# Substitutions in a helical minibinder against 9097_t:CDS:1

The target, 9097_t:CDS:1 from Gigasporaceae, had the sequence: MTDPTLYSDKFITVTSKNLIIKNYYFPFAGSLTIPLTEIDSVDNAEDLNLWMLSMKEWGMGLSNIWFALDFTRSFLPKDKIGIVTVKNGWIRKGFSVKDVAGIDTLKSAWRDNADNQ

The 76-residue minibinder began as: DDEDDEGLSPEEKAKKKFLKKAQQFMAQLQKKLSQENAEIAKNGSPAEIQQAMQEISSKMMKAAKGLMALYKKLFN

The two are predicted to dock like this:
């Protein structure tokens, strides 16, 4: 019932039950909502050692990651670039955060949902 | 729900409904493409996997661009 917001910026919102990625399928509007229970992994681009040139400003680059819009992503530190995998999903989902705390909050909320406390 | 439509003009409501349906279409398309390529994703050679990945990317991008173009025609 209750789904309080734990983190929000211009790229994502993390609630107790959902990850909301803004401008995911369309660069001008819209959001993709992913229930935390559907997430299989949460990493940043540093953890995955991704090449900055393979990460598109929007869409898929040289990897199986579809990125939500961020025109500045190529200039971001890799720890401000999040990647999630979903259960039964081949295409990974990429996004930016304004603050590394956004990815940390997502990891914490995701782990809390996996534990089903 | 999405009952925060109060104060929206008829055009703003139509834009919101179009985008919601377009998001649902894209999600269904990605799911369909993943299912159609599940065997290759699981058992394919590296070359077959890369080809399937490129086909999925191309089809999703084409669909997204088509929906963006339709949006601009309807609302601009």
């Amino acid at each position: 019932m209750t789904d309080p917001t734990l983190y929000s910026d211009k790229f994502i919102t993390v609630t107790s039950k959902n990850l909301i990625i803004k401008n995911y399928y369309f660069p001008f509007a819209g959001s993709l909502t992913i229930p935390l229970t559907e997430i299989d992994s949460v990493d940043n681009a540093e953890d995955l050692n991704l090449w900055m040139l393979s990460m598109k400003e929007w869409g898929m680059g040289l990897s199986n990651i579809w990125f939500a819009l961020d025109f500045t992503r190529s200039f971001l530190p890799k720890d401000k670039i999040g990647i999630v995998t979903v259960k039964n999903g081949w295409i990974r989902k990429g996004f930016s955060v304004k603050d590394v705390a956004g990815i940390d909050t997502l990891k914490s909320a995701w782990r809390d949902n996996a534990d089903n406390q | 729900d999405d009952e925060d439509d109060e104060g929206l003009s008829p055009e703003e409501k139509a834009k919101k409904k179009f985008l919601k349906k377009a998001q649902q279409f894209m999600a269904q398309l990605q799911k369909k493409l993943s299912q159609e390529n599940a065997e290759i994703a699981k058992n394919g050679s590296p070359a077959e996997i890369q080809q399937a990945m490129q086909e999925i990317s191309s089809k999703m991008m084409k669909a997204a661009k088509g929906l963006m173009a339709l949006y601009k025609k309807l609302f601009n």

The target site consisted mainly of loops rich in aromatic residues. Y25, F26, P27 and F28 formed one patch and G89, W90 and I91 another, joined by the M60–N64 loop and W66 on a strand. Two binder helices lay across this surface. All structures and binding effects described here were computed, and however reasonable they seem, none was measured. Each trial modified the best design so far, termed the parent sequence.

## Trial 1: L19M, A27M, S34E and A64R

The modelled interface improved with L19M, A27M, S34E and A64R, and all were retained. On helix 1, S34 had only grazed target W90, whereas E34 lay against G89–I91 and hydrogen-bonded to that loop's backbone, a natural partner for a carboxylate. Binder M27 reached target Y25 more fully than alanine had, while M19 kept target F28 but lost A29. On helix 2, R64 bonded to the backbone of target F26. No substitution could be credited alone.

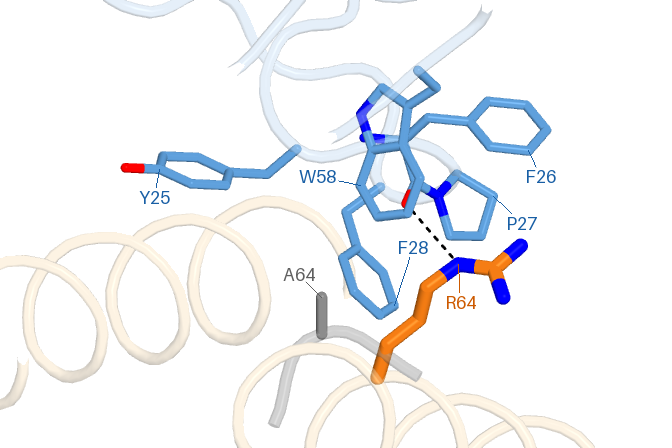
A64R beside target Y25–F28 and W58, with the old side chain gray, the new one orange and target residues blue. These views use one predicted model apiece and draw its polar contacts as dashes; a bond that most other predictions lack is treated as absent in the text.

## Trial 2: N37T and P46E

Adding N37T and P46E gave a design predicted to bind better, which became the parent sequence. Binder T37 hydrogen-bonded to target W90, which asparagine had scarcely reached. Position 46 on helix 2 had no stable contact before or after, making threonine the likelier contributor, although replacing proline could have affected the helix.

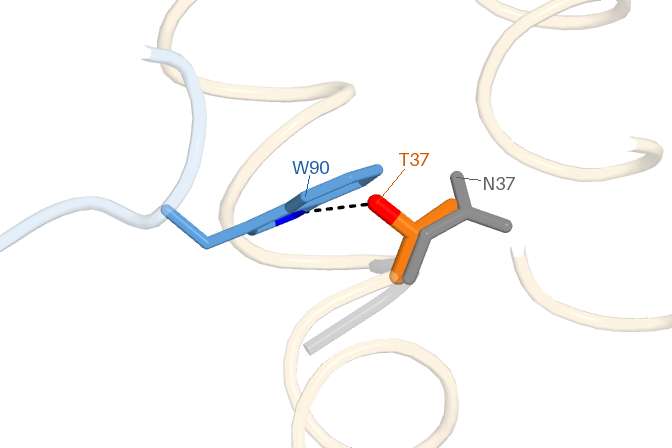
N37T beside target W90.

## Trial 3: K17A, M19F, M27Q and Q30M

K17A, M19F, M27Q and Q30M left predicted binding essentially unchanged and were not adopted. Binder position 17 stayed off the interface, and F19 still met target F28. M30 lost glutamine's hydrogen bond to target Y25, while Q27 gained one to the backbone of target S31, so the changes may have offset each other.

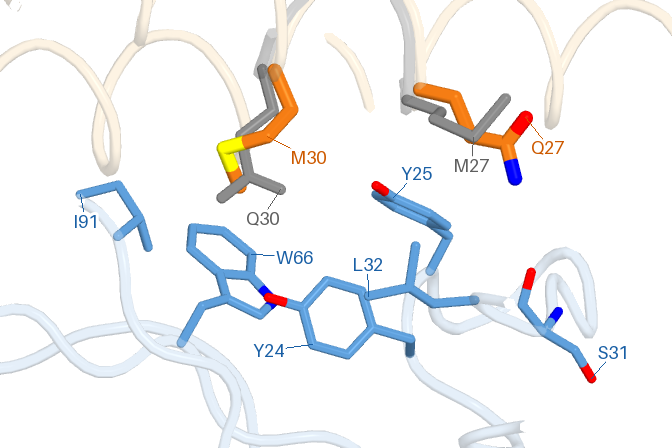
Q30M and M27Q near target Y25, S31 and W66.

## Trial 4: Q23K, M26N and I56V

The Q23K, M26N and I56V variant was expected to be a weaker binder and was set aside. Binder K23 bonded to the backbone of target S31, and V56 kept isoleucine's partners, but N26 lost methionine's contact with target F28. Placing a short polar side chain among aromatic rings may have outweighed the new bond.

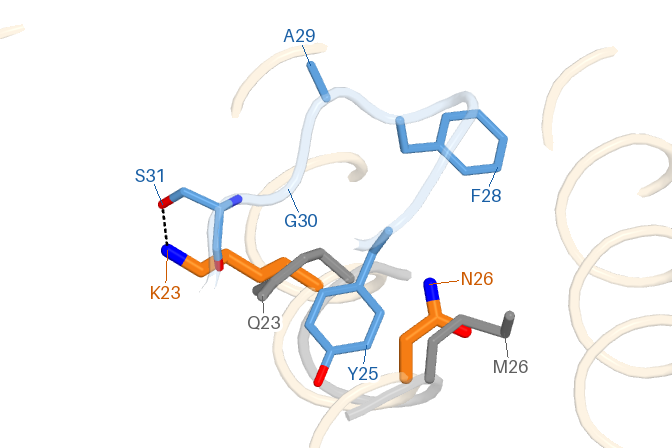
Q23K and M26N near target Y25, F28 and S31.

## Trial 5: T37I and M53L

With T37I and M53L, the design was predicted to bind far worse and could not be placed reliably on the target. Isoleucine lacked threonine's hydroxyl for bonding to target W90. Branched leucine may also have fitted poorly where flexible M53 had spanned target M60, L62–N64 and W90.

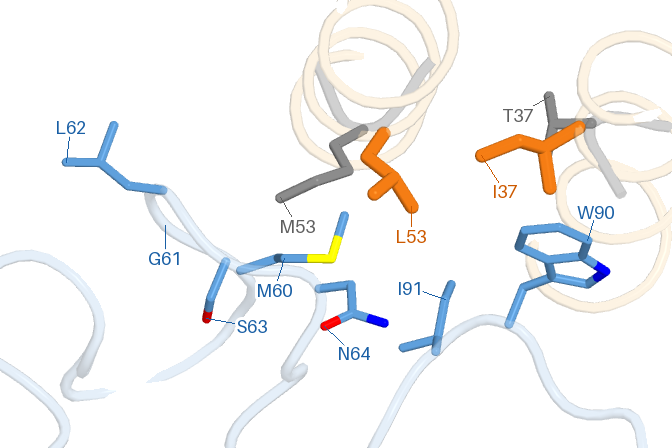
M53L and T37I near target M60–N64 and W90.

## Trial 6: A22W and E34L

The modelled interface deteriorated sharply under A22W and E34L. No dependable pose remained, so any explanation rested on the parent's contacts. Leucine could not reproduce glutamate's side-chain bonds to the backbone of target W90 and I91, and tryptophan may have crowded target F28, where alanine had fitted.

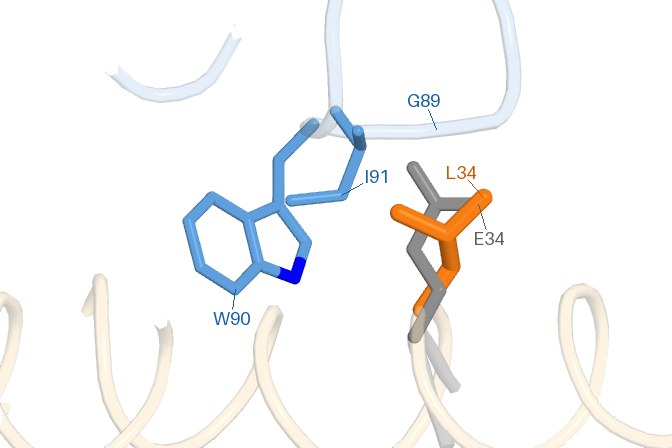
E34L overlaid on the parent's pose beside target G89, W90 and I91.

## Trial 7: E34L, A41F and L67K

E34L, A41F and L67K were expected to make a much weaker binder, and its placement was uncertain. Besides removing the carboxylate again, they put a bulky ring where alanine had touched target W90 and a charge where leucine had met target F28. Any of these could have been costly.

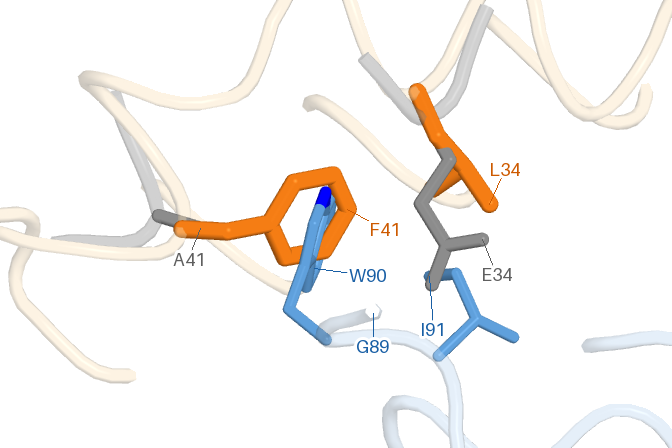
E34L and A41F superimposed on the parent's pose near target G89–I91.

## Trial 8: T37V, A52W and L67M

Predicted binding was far worse after T37V, A52W and L67M, with no convincing complex. Valine preserved threonine's shape but not its capacity to hydrogen-bond to target W90. Binder A52 had rested against the same residue, probably leaving little room for tryptophan. L67M was a chemically milder change beside target F28.

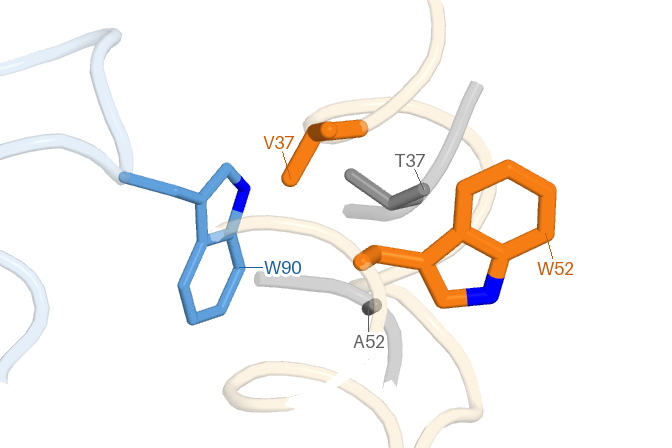
T37V and A52W around target W90.

## Trial 9: Q30K, T37I and A52M

The design carrying Q30K, T37I and A52M was predicted to bind much worse, and its contacts could not be assigned. Hydroxyl loss and added bulk again coincided around target W90. Lysine also introduced a charge where binder Q30 had lain against target Y25 and W66, a possible further penalty.

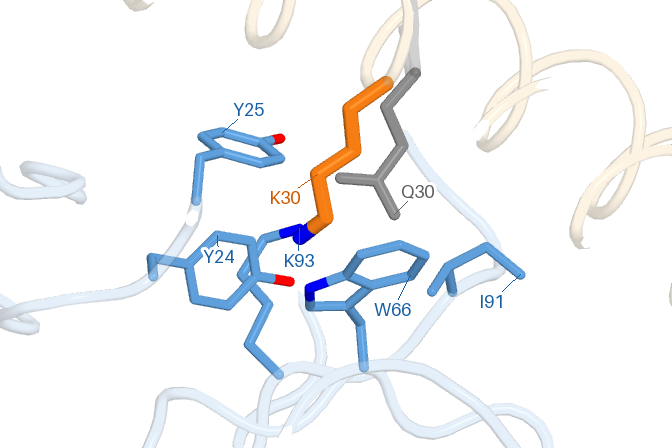
Q30K overlaid on the parent's pose near target Y24, Y25, W66 and K93.

## Trial 10: M19W and A41R

M19W and A41R caused the modelled interface to deteriorate severely, leaving no trustworthy pose. Both enlarged side chains that had faced target rings, F28 and W90 respectively. Since binder position 19 had accommodated phenylalanine in trial 3, arginine at 41 was the more suspect, though it was not tested alone.

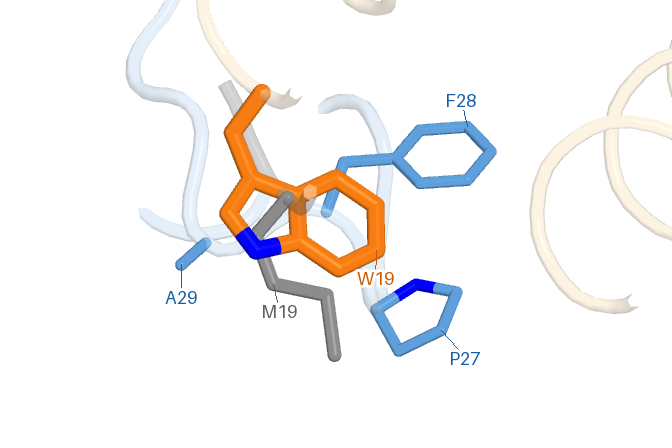
M19W beside target P27, F28 and A29.

## Trial 11: M27V, E34I, Q50M and M61K

A much weaker binder was expected from M27V, E34I, Q50M and M61K, and no clear binding mode emerged. The nonpolar replacements for binder E34 and Q50 could not supply side-chain bonds to the target backbone at W90, I91 and L62. Losing the methionines that had met target Y25 and W58 may have compounded this.

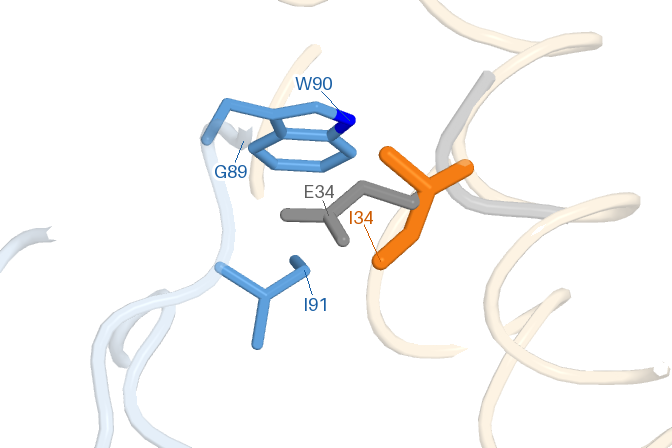
E34I superimposed on the parent's pose beside target G89–I91.

## Trial 12: T37S, I56Y and L67F

Together, T37S, I56Y and L67F made predicted binding far worse, and the pose was unresolved. Serine kept a hydroxyl, so that group alone was not enough. The new rings may have overfilled the spaces where binder I56 had met target M60 and W90, and binder L67 had met target F28.

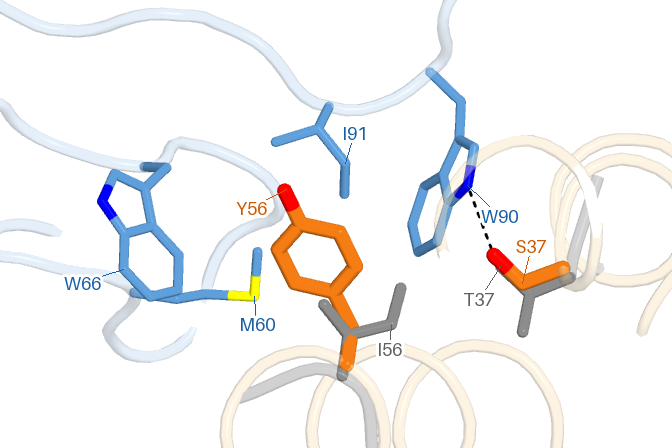
I56Y and T37S near target M60, W66, W90 and I91.

## Trial 13: Q23N, S57F and R64A

The modelled interface improved greatly with Q23N, S57F and R64A, and this variant replaced the trial 2 design as the parent sequence. On helix 2, S57 had only brushed target M60, whereas F57 engaged target F26, M60 and W66, plausibly filling a hydrophobic gap. Binder N23 exchanged target A29 for Y25, G30 and a hydrogen bond to the S31 backbone. Restoring A64 gave up the bond to the backbone of target F26, which was evidently dispensable here. The individual contributions were not separated.

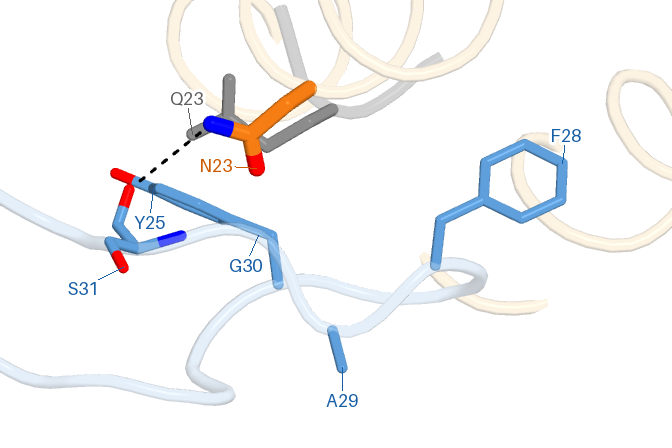
Q23N near target Y25, A29, G30 and S31.

## Trial 14: M27W, Q30T, E34F and M61F

With M27W, Q30T, E34F and M61F, the design was expected to be a far weaker binder and lacked a reliable pose. Phenylalanine could not replace glutamate's bonds to the target W90 loop, and threonine was perhaps too short to reach target Y24. The rings at binder positions 27 and 61 may have crowded target Y25 and F26.

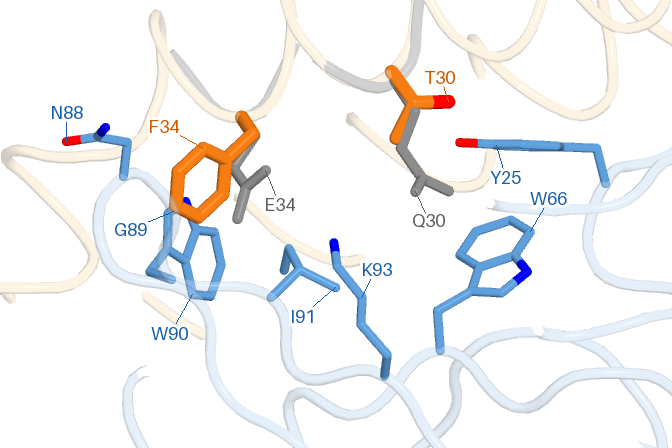
E34F and Q30T overlaid on the parent's pose near target Y25, W66 and G89–I91.

## Trial 15: N23L, E34N and A64P

N23L, E34N and A64P produced a design predicted to bind much worse, with no well-defined complex. Leucine removed the amide beside target S31, and asparagine shortened and neutralized the side chain facing target W90. Proline probably disturbed helix 2 where it met target F26 and P27.

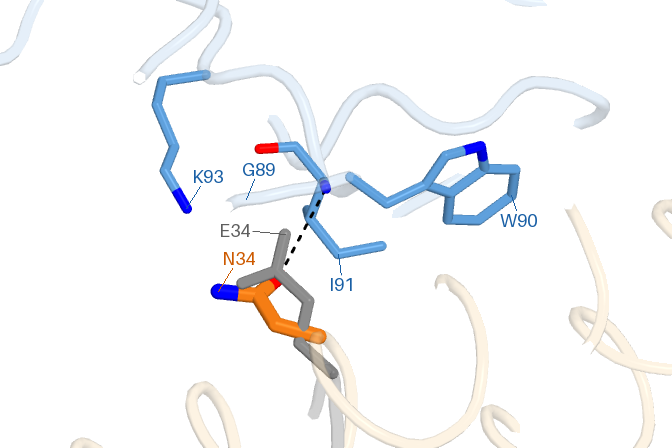
E34N beside target G89–I91 and K93.

## Trial 16: Q30K, E34D and F57V

Under Q30K, E34D and F57V, the modelled interface deteriorated greatly. Binder D34 kept the charge and a bond to the backbone of target W90 but lost I91, suggesting that reach mattered. V57 retained target M60 while losing F26 and W66. Binder K30 still bonded to target Y24 but approached target K93, a possible source of repulsion.

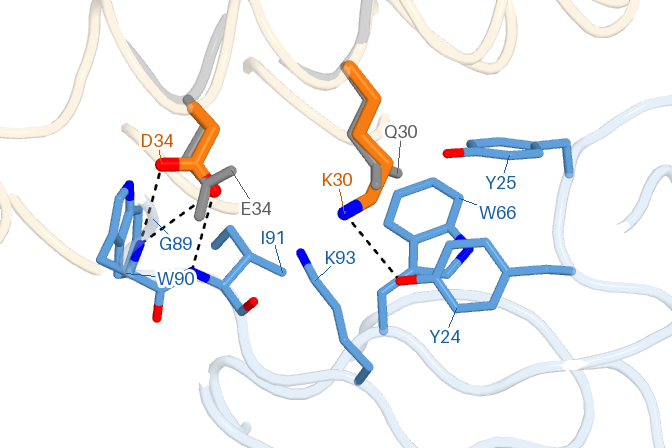
E34D and Q30K near target Y24, W90, I91 and K93.

## Trial 17: M19K, M27K, E34S and F57E

The M19K, M27K, E34S and F57E variant was predicted to bind worse and was not retained. The lysines preserved contact with target F28 and Y25, but S34 kept only its main-chain bond to target W90. Binder E57 lost target F26 while gaining a salt bridge to target K56 and a bond to the backbone of target M60, which may have limited the damage.

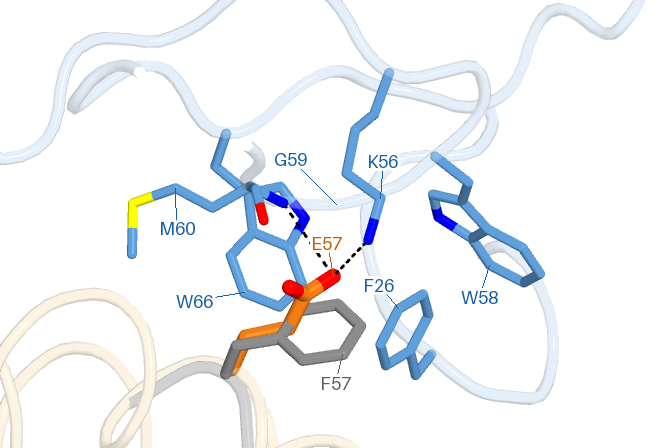
F57E near target F26, K56, M60 and W66.

## The final design and the target's preferences

The best design came from trial 13 and was predicted to bind far better than the starting sequence, with a confidently modelled interface. It carried L19M, Q23N, A27M, S34E, N37T, P46E and S57F: DDEDDEGLSPEEKAKKKFMKKANQFMMQLQKKLEQETAEIAKNGSEAEIQQAMQEIFSKMMKAAKGLMALYKKLFN

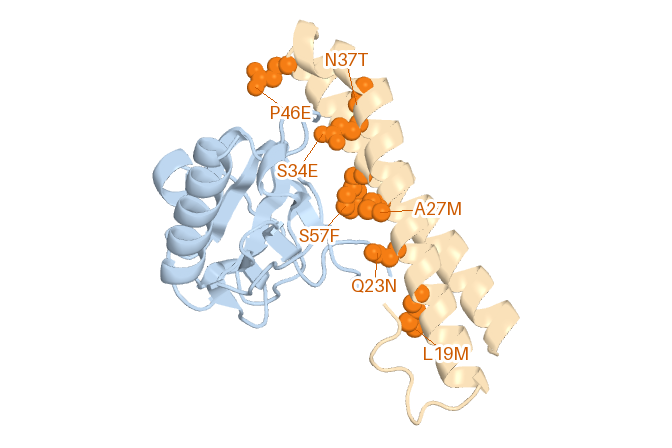
The final complex, with the target pale blue, the binder pale orange and side chains differing from the start as orange spheres.

Although substitutions were always tested in groups, a pattern emerged. Around target W90, the predictions favored binder E34, long enough to bond to the loop backbone, and hydrogen-bonding T37, with small alanines at 41 and 52 and aliphatic M53 and I56. They favored an aromatic ring at binder position 57 against target F26, M60 and W66, and methionines at 19, 26 and 27 along the target's Y25–F28 patch. Binder amides N23, Q30 and Q50 supplied hydrogen bonds to target S31, Y24 and L62, and alanine sufficed at binder position 64.

The predictions disfavored combinations that shortened binder E34 or made it nonpolar, replaced T37, or added bulk at 22, 41, 52 or 56. Lysine at 30 and proline at 64 likewise appeared only in designs expected to bind much more weakly.